# Side-chain changes in a minibinder against the ribonuclease P protein component

Target, the ribonuclease P protein component from Desulfobacterales: MRRTFTKTDRLRKSQEFKALSKKGKRHFSKLFIIICQKNNASRSRLGITVSKKVGKAVTRNRIKRIIRNFFRLNRHFLKESLDINVIARKASGEAEATAMCNQLEEWIKKVSDTRQE

Starting minibinder: HFTLSLGDLPRMGLDVRGLFRLFGLKSAEEARLFVLSIMRSAEAEGFSYEEAAEAFQDFYEAEGDMEAAARQ

In silico complex, binder last:
């Protein structure tokens, strides 16, 4: 995967977030809630939700950056184009990057066919 | 398997009117079943009852934040 994360890789519309929340498959972990659903587009799209209760703006932006970098480096494992919303739970505000990446890896293994092998 | 009564909702700090507004639910029983279904999704990931309740609260807050942003 040689392309960077761009605006077309992002969920941007309120209606898209609402549809995902109602019908998406939900994955729960200690640091994240991840909601995903197959889309009709040619590429997976990522939304990131980090409420103010998780931490100050610097902390929230750090979490978003970690999640975006993970998606950029790992989206080639996705066999289908998905709309994805990653919700950072309160515990993520004090979590190390390694812990966050490990839980994102657990998720991507569950949604990837290679995980079952 | 987890169970959930209507009395459990306020003990979890959940506002039933908020659940109606955010998720288009039309009765307290629909709200109970909705919360329970999400908590059972967390149970399938190995969460305890208390952990699943906390996960729902995080989900609820996130949905409320998205709704508030959409109304500006």
């Amino acid at each position: 995967m040689r392309r960077t994360f761009t605006k077309t890789d992002r969920l941007r519309k309120s209606q898209e977030f609402k549809a995902l929340s109602k019908k998406g498959k939900r994955h729960f972990s200690k640091l994240f809630i991840i909601i995903c659903q197959k889309n009709n587009a040619s590429r997976s799209r990522l939304g990131i939700t980090v409420s103010k209760k998780v931490g100050k703006a610097v902390t929230r932006n750090r979490i978003k950056r970690i999640i975006r970098n993970f998606f950029r480096l790992n989206r080639h494992f996705l066999k289908e184009s998905l709309d994805i919303n990653v919700i950072a739970r309160k515990a993520s505000g004090e979590a190390e990057a390694t812990a966050m990446c490990n839980q994102l890896e657990e998720w991507i293994k569950k949604v990837s066919d290679t995980r079952q092998e | 398997h987890f169970t959930l009564s209507l009395g459990d909702l306020p003990r979890m700090g959940l506002d039933v009117r908020g659940l109606f507004r955010l998720f288009g639910l039309k009765s307290a029983e629909e709200a109970r079943l909705f919360v329970l279904s999400i908590m059972r999704s967390a149970e399938a990931e190995g969460f305890s009852y208390e952990e699943a309740a906390e996960a729902f609260q995080d989900f609820y807050e996130a949905e409320g934040d998205m709704e508030a942003a959409a109304r500006q």

All structures and outcomes here were computed rather than measured, with effects on binding inferred from the interfaces of predicted complexes.

## Charged contacts and the surface around target F28

The first candidate combined F23E in binder helix 2 with E61Q in helix 4. F23 had only grazed target K22, while E61 had formed a salt bridge with target K53. The candidate ranked about level with its parent, the starting design, which was retained. E23 still grazed K22, and Q61 brushed target S51 and K53. The lost salt bridge seemed dispensable, at least in this pairing.

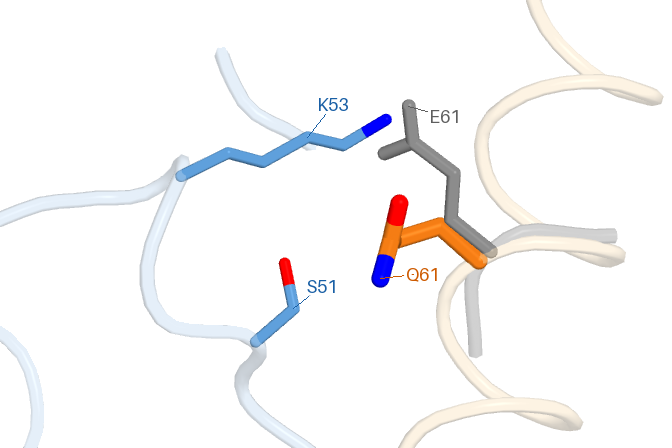
E61Q beside target S51 and K53, with the old side chain in gray, the new one in orange and target residues in blue. Each close-up shows one of several predicted models, with close polar atoms joined by dashes; the discussion ignores those that don't recur across predictions.

E51D and D58T altered two helix 4 residues facing target R89. E51 had made only glancing contact, whereas D58 had lain against the arginine in a salt bridge. This candidate ranked far lower and could not be placed confidently on the target. Removing the charge at position 58 was a plausible cause, although E51D may have contributed.

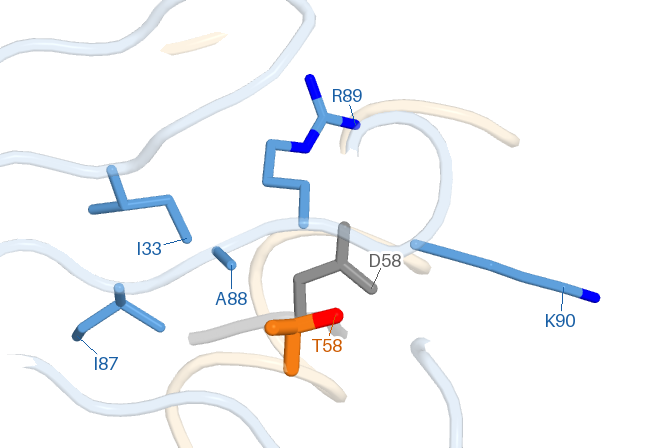
D58T with target I33, I87, R89 and K90.

D58G changed the same partner of target R89 on its own, and it ranked lower than the parent. Glycine made no consistent contact, and the binder shifted, bringing its F34 against target S21. The aspartate probably helped fix the binder's position, and flexible glycine may also have weakened the helix.

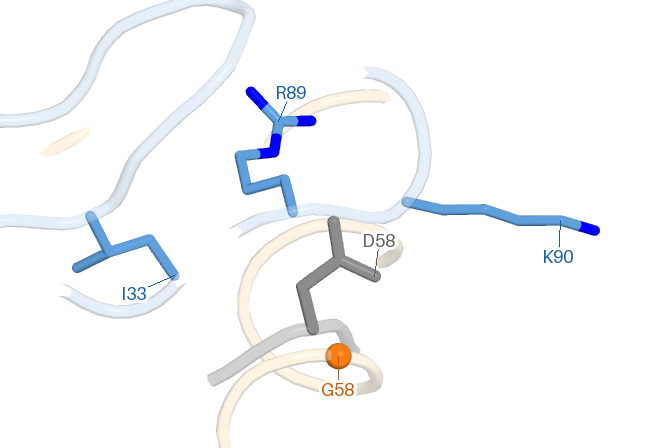
D58G near target I33, R89 and K90.

In helix 3, E45R reversed the charge of a residue that had rested on target F28 and paired with target K110. The ranking hardly moved, and the parent stayed. R45 formed hydrogen bonds to target H27 and the F28 backbone, plus a salt bridge with target E106. Repulsion from nearby K110 may have offset these gains.

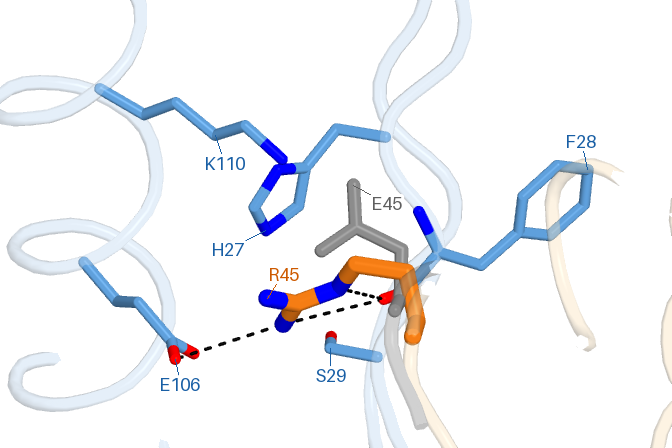
E45R among target H27, F28, E106 and K110.

The next candidate joined F47R, in the loop between helices 3 and 4, with E61L. F47 had covered target F28 and S29, and E61 had paired with target K53. It ranked far lower, with no reliable binding arrangement. Since an earlier candidate had tolerated losing the charge at 61, suspicion fell on the missing aromatic ring, though leucine was not cleared.

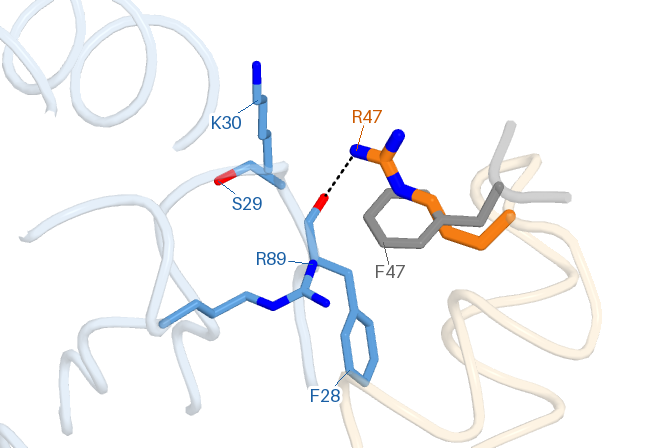
F47R beside target F28, S29, K30 and R89.

## Helix 4 and its neighbors along the target's strands

D58E and F59V changed adjacent binder residues, one bridging to target R89 and the other lying on target I35 and I87. Together they ranked much like the parent and were not kept. E58 preserved the salt bridge, while V59 met target I33 instead. Binder F47 also reached R89, and the binder's G24 backbone hydrogen-bonded to target K22. Retaining an acid beside a hydrophobic residue apparently sufficed.

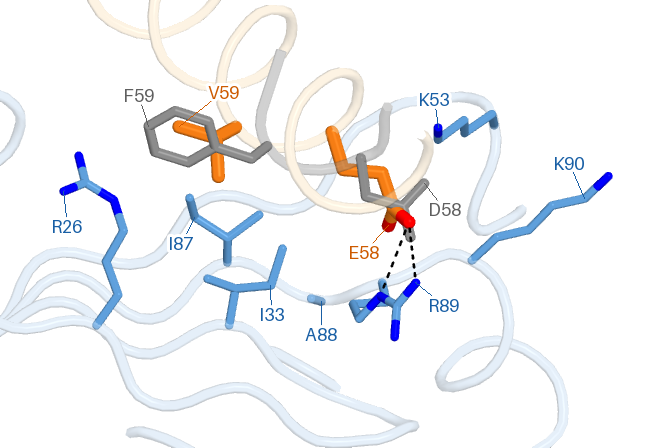
D58E and F59V with target I33, K53, I87 and R89.

A55Y enlarged a helix 4 alanine that had touched target F28, while A62G removed a methyl group that had touched target I87. The pair ranked far lower and yielded no dependable model of the complex. Tyrosine may have crowded the interface, or glycine may have loosened the helix.

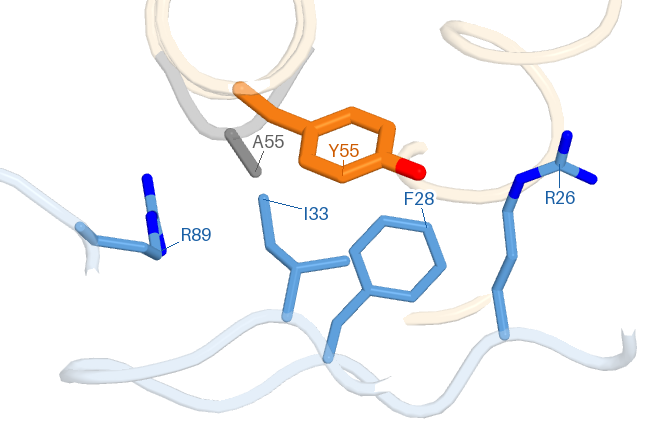
A55Y among target R26, F28, I33 and R89.

E61D shortened the acid paired with target K53 by one methylene group. It ranked higher and became the parent. D61 kept both the packing and the salt bridge, so the contacts did not explain the gain. Perhaps the shorter side chain gave up less freedom on meeting the lysine.

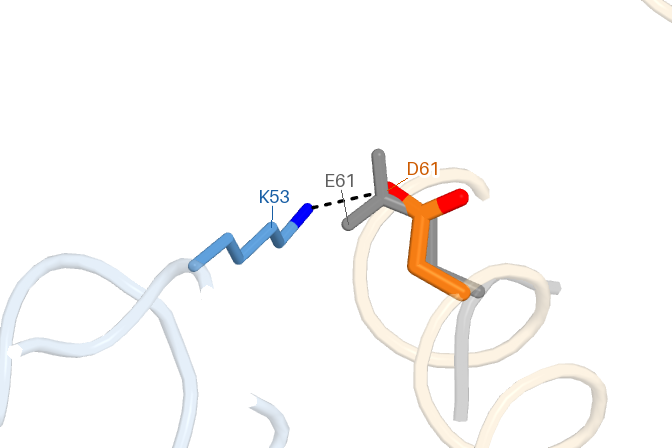
E61D facing target K53.

Helix 3 then received F34E and A42I. F34 had skimmed target R26, and A42 had sat against target F28. The result ranked lower. E34 remained marginal and I42 still met F28, but binder S41 and E45 lost their packing on that ring, as did binder D65 on target S51. The branched isoleucine may have pushed the surfaces apart, although its effect was not isolated.

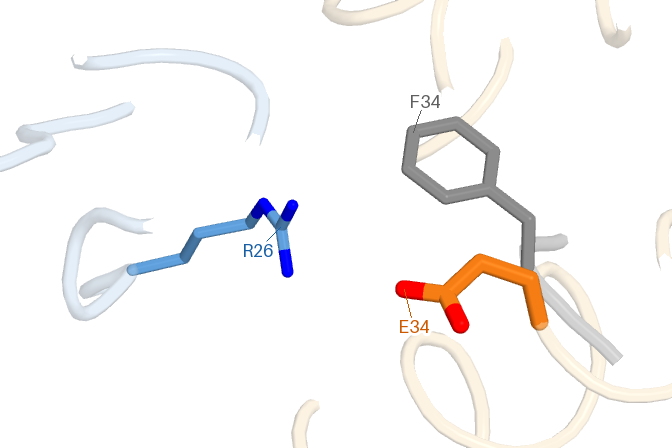
F34E near target R26.

A42F and A62Y put aromatic rings in place of alanines that, in this parent, had contacted target F28 and T49, respectively. The candidate ranked far lower, and its placement on the target was uncertain. One or both sites probably lacked room for a ring.

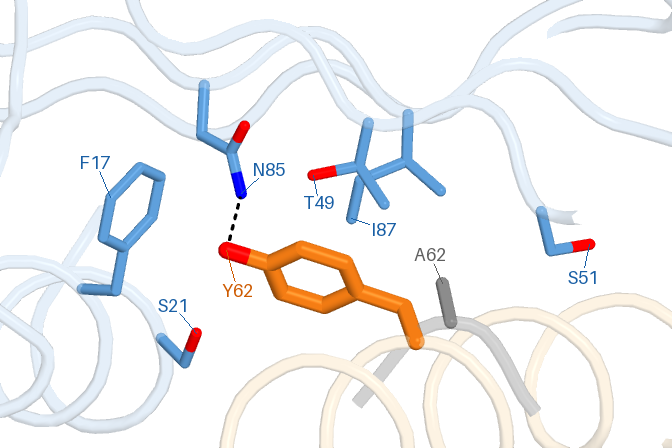
A62Y with target F17, T49, S51 and I87.

## Around target F17, K22 and S51

L22I in binder helix 2 came with G24D in the following loop. L22 had made no lasting contact, and G24 had only brushed target K22. This candidate ranked higher, and both changes were carried forward. I22 lightly touched target K18, and D24 lightly touched K22. An acid near these lysines may have been favorable, but such faint contacts could not settle which change helped.

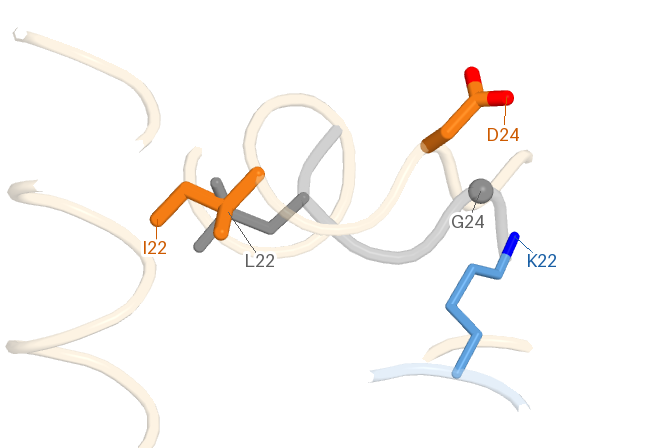
G24D and L22I, shown with target K22.

M66R replaced a helix 4 methionine that had lain against target F17 and T49. The arginine variant ranked higher and took over as parent. R66 kept both contacts, presumably through its long aliphatic stem. Elsewhere, binder F23 settled against target S21 and binder S37 and S41 engaged target R26, while binder E63 lost its hydrogen bond to S21. The benefit may have come from this wider adjustment.

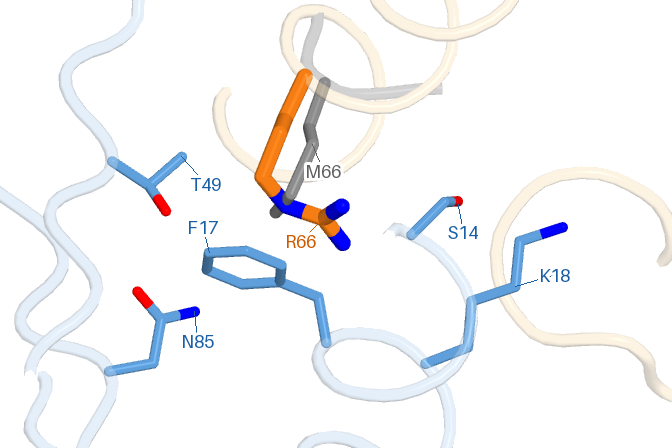
M66R among target S14, F17, K18 and T49.

Next door, D65L replaced an aspartate that had hydrogen-bonded to target S51 and the backbone of target K52. This single change ranked far lower. Leucine still leaned on S51 but could make neither bond. Binder S37 also lost its bond to target R26, and binder R66 left target T49. New packing by binder D58 and A62 did not compensate, suggesting that the carboxylate had been an important anchor.

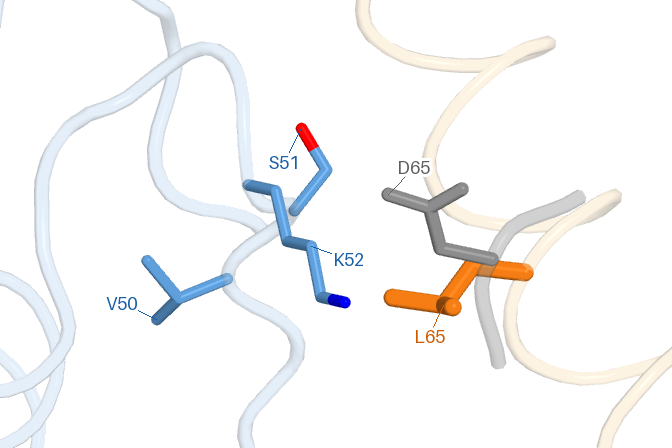
D65L beside target V50, S51 and K52.

## The strand surface and its rim at target R89

E54R reversed a helix 4 charge at the fringe of target R89. It ranked about the same and was left behind. R54 stayed peripheral, which probably explained the tolerance, although binder D58 lost a salt bridge it had acquired with target K53.

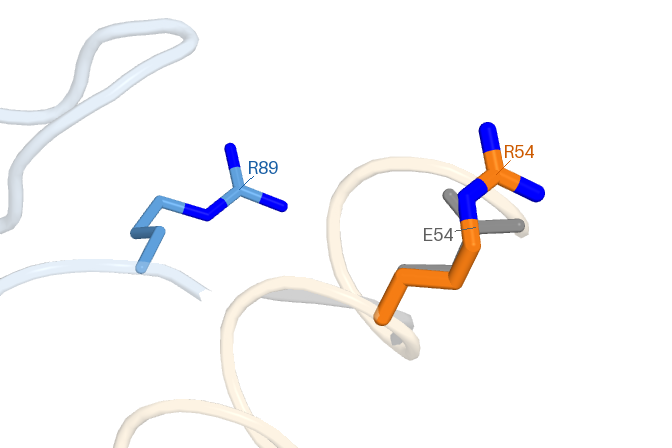
E54R near target R89.

A42Y was paired with R66L. The alanine had contacted target F28, and the arginine target F17 and T49. This combination ranked far lower. Y42 still met F28, but L66 retained only F17, and binder F23, D24 and S37 lost contacts with target S21, K22 and R26, respectively. Despite gains at binder A62 and E63, bulk at 42 or shorter reach at 66 may have unsettled the fit.

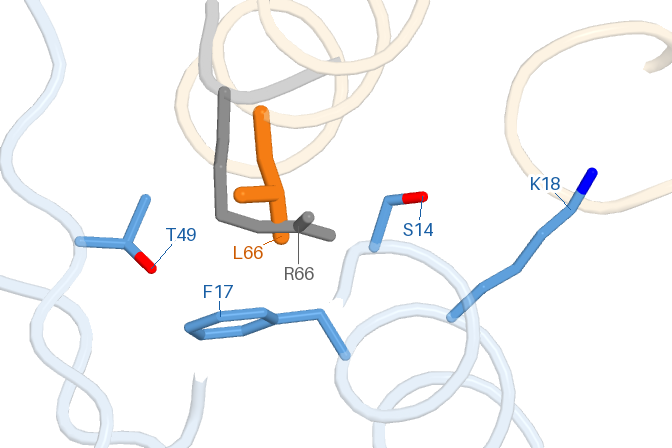
R66L with target S14, F17, K18 and T49.

A55L and A62E enlarged two helix 4 alanines. A55 had rested on target F28, while A62 now only skimmed target T49, S51 and I87. The candidate ranked far lower, even though L55 reached target F28, I33 and R89, and E62 hydrogen-bonded to S51. Meanwhile, binder S37 and S41 lost contacts with target R26, and binder E45 lost its packing on F28. The larger side chains seemed to gain local contacts at the expense of helix 3.

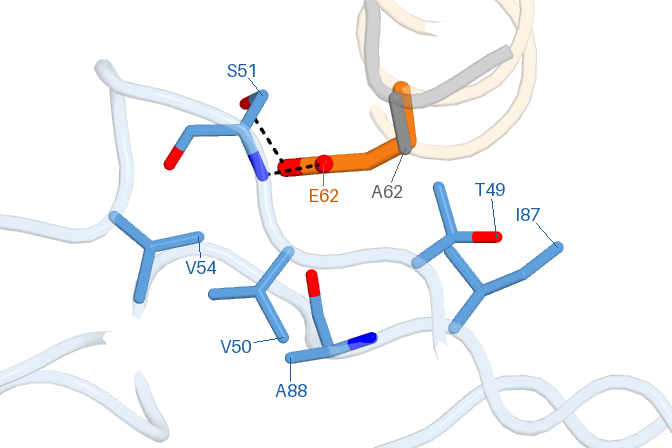
A62E among target T49, V50, S51 and I87.

I38F in helix 3 and F47Y in the adjoining loop changed two residues that had bordered target F28. I38 had also touched target R26, and F47 target S29. The pair ranked higher and formed the new parent. F38 extended its packing to target I33, while Y47 stayed on F28 and hydrogen-bonded to the S29 backbone and target R89. Binder D24, E45 and E63 gained polar contacts too. Fuller packing and the added hydroxyl could each have helped.

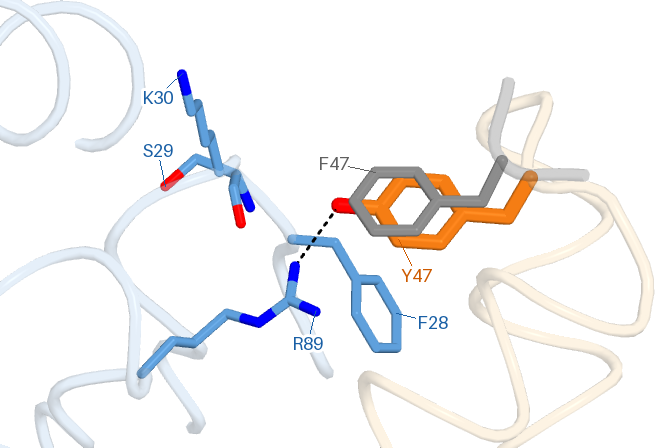
F47Y beside target F28, S29, K30 and R89.

E63M exchanged a helix 4 glutamate that had hydrogen-bonded to target T49 and N85. The ranking was essentially unchanged, so E63 remained. Methionine nestled against target F17, T49 and I87, and binder E67 gained a salt bridge with target K18. These contacts apparently balanced the lost hydrogen bonds.

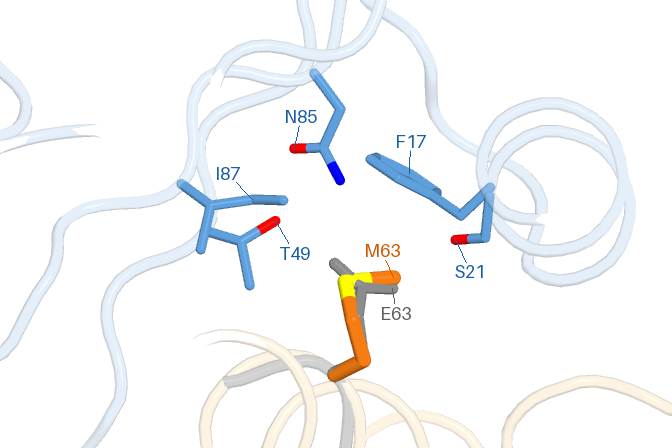
E63M among target F17, T49, N85 and I87.

## The whole interface

The best design carried L22I, G24D, I38F, F47Y, E61D and M66R. It ranked far higher than the start, and its interface was predicted with confidence.

Final sequence: HFTLSLGDLPRMGLDVRGLFRIFDLKSAEEARLFVLSFMRSAEAEGYSYEEAAEAFQDFYDAEGDREAAARQ

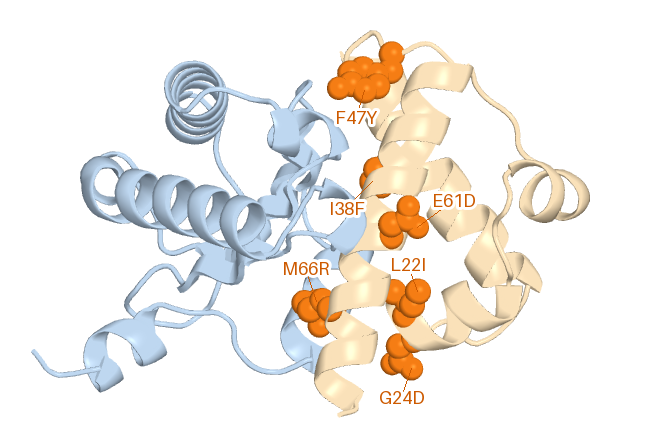
The final complex, with the target in pale blue, the binder in pale orange and side chains that differ from the start as orange spheres.

The predictions favored a binder that enclosed target F28 with aromatic residues at 38 and 47 and small alanines at 42 and 55. Hydrophobic F59 covered the target's strand isoleucines, with valine tolerated alongside D58E. Around this core, they favored an acid at 58 for target R89, aspartate at 61 for target K53, and especially aspartate at 65 for target S51 and the K52 backbone. Arginine at 66 suited target F17 and T49, and aspartate at 24, introduced together with I22, eventually paired with target K22. Binder positions 45, 54 and 63 accepted quite different chemistry.

The clearest changes to avoid were removing the side chain at 58 and replacing the hydrogen-bonding acid at 65 with leucine. Every candidate that enlarged binder A42, A55 or A62, or removed the ring at 47, also ranked lower, though each carried a second change. Predicted binding was best when those alanines stayed small and the surrounding side chains matched the target's charges and hydrogen-bonding groups.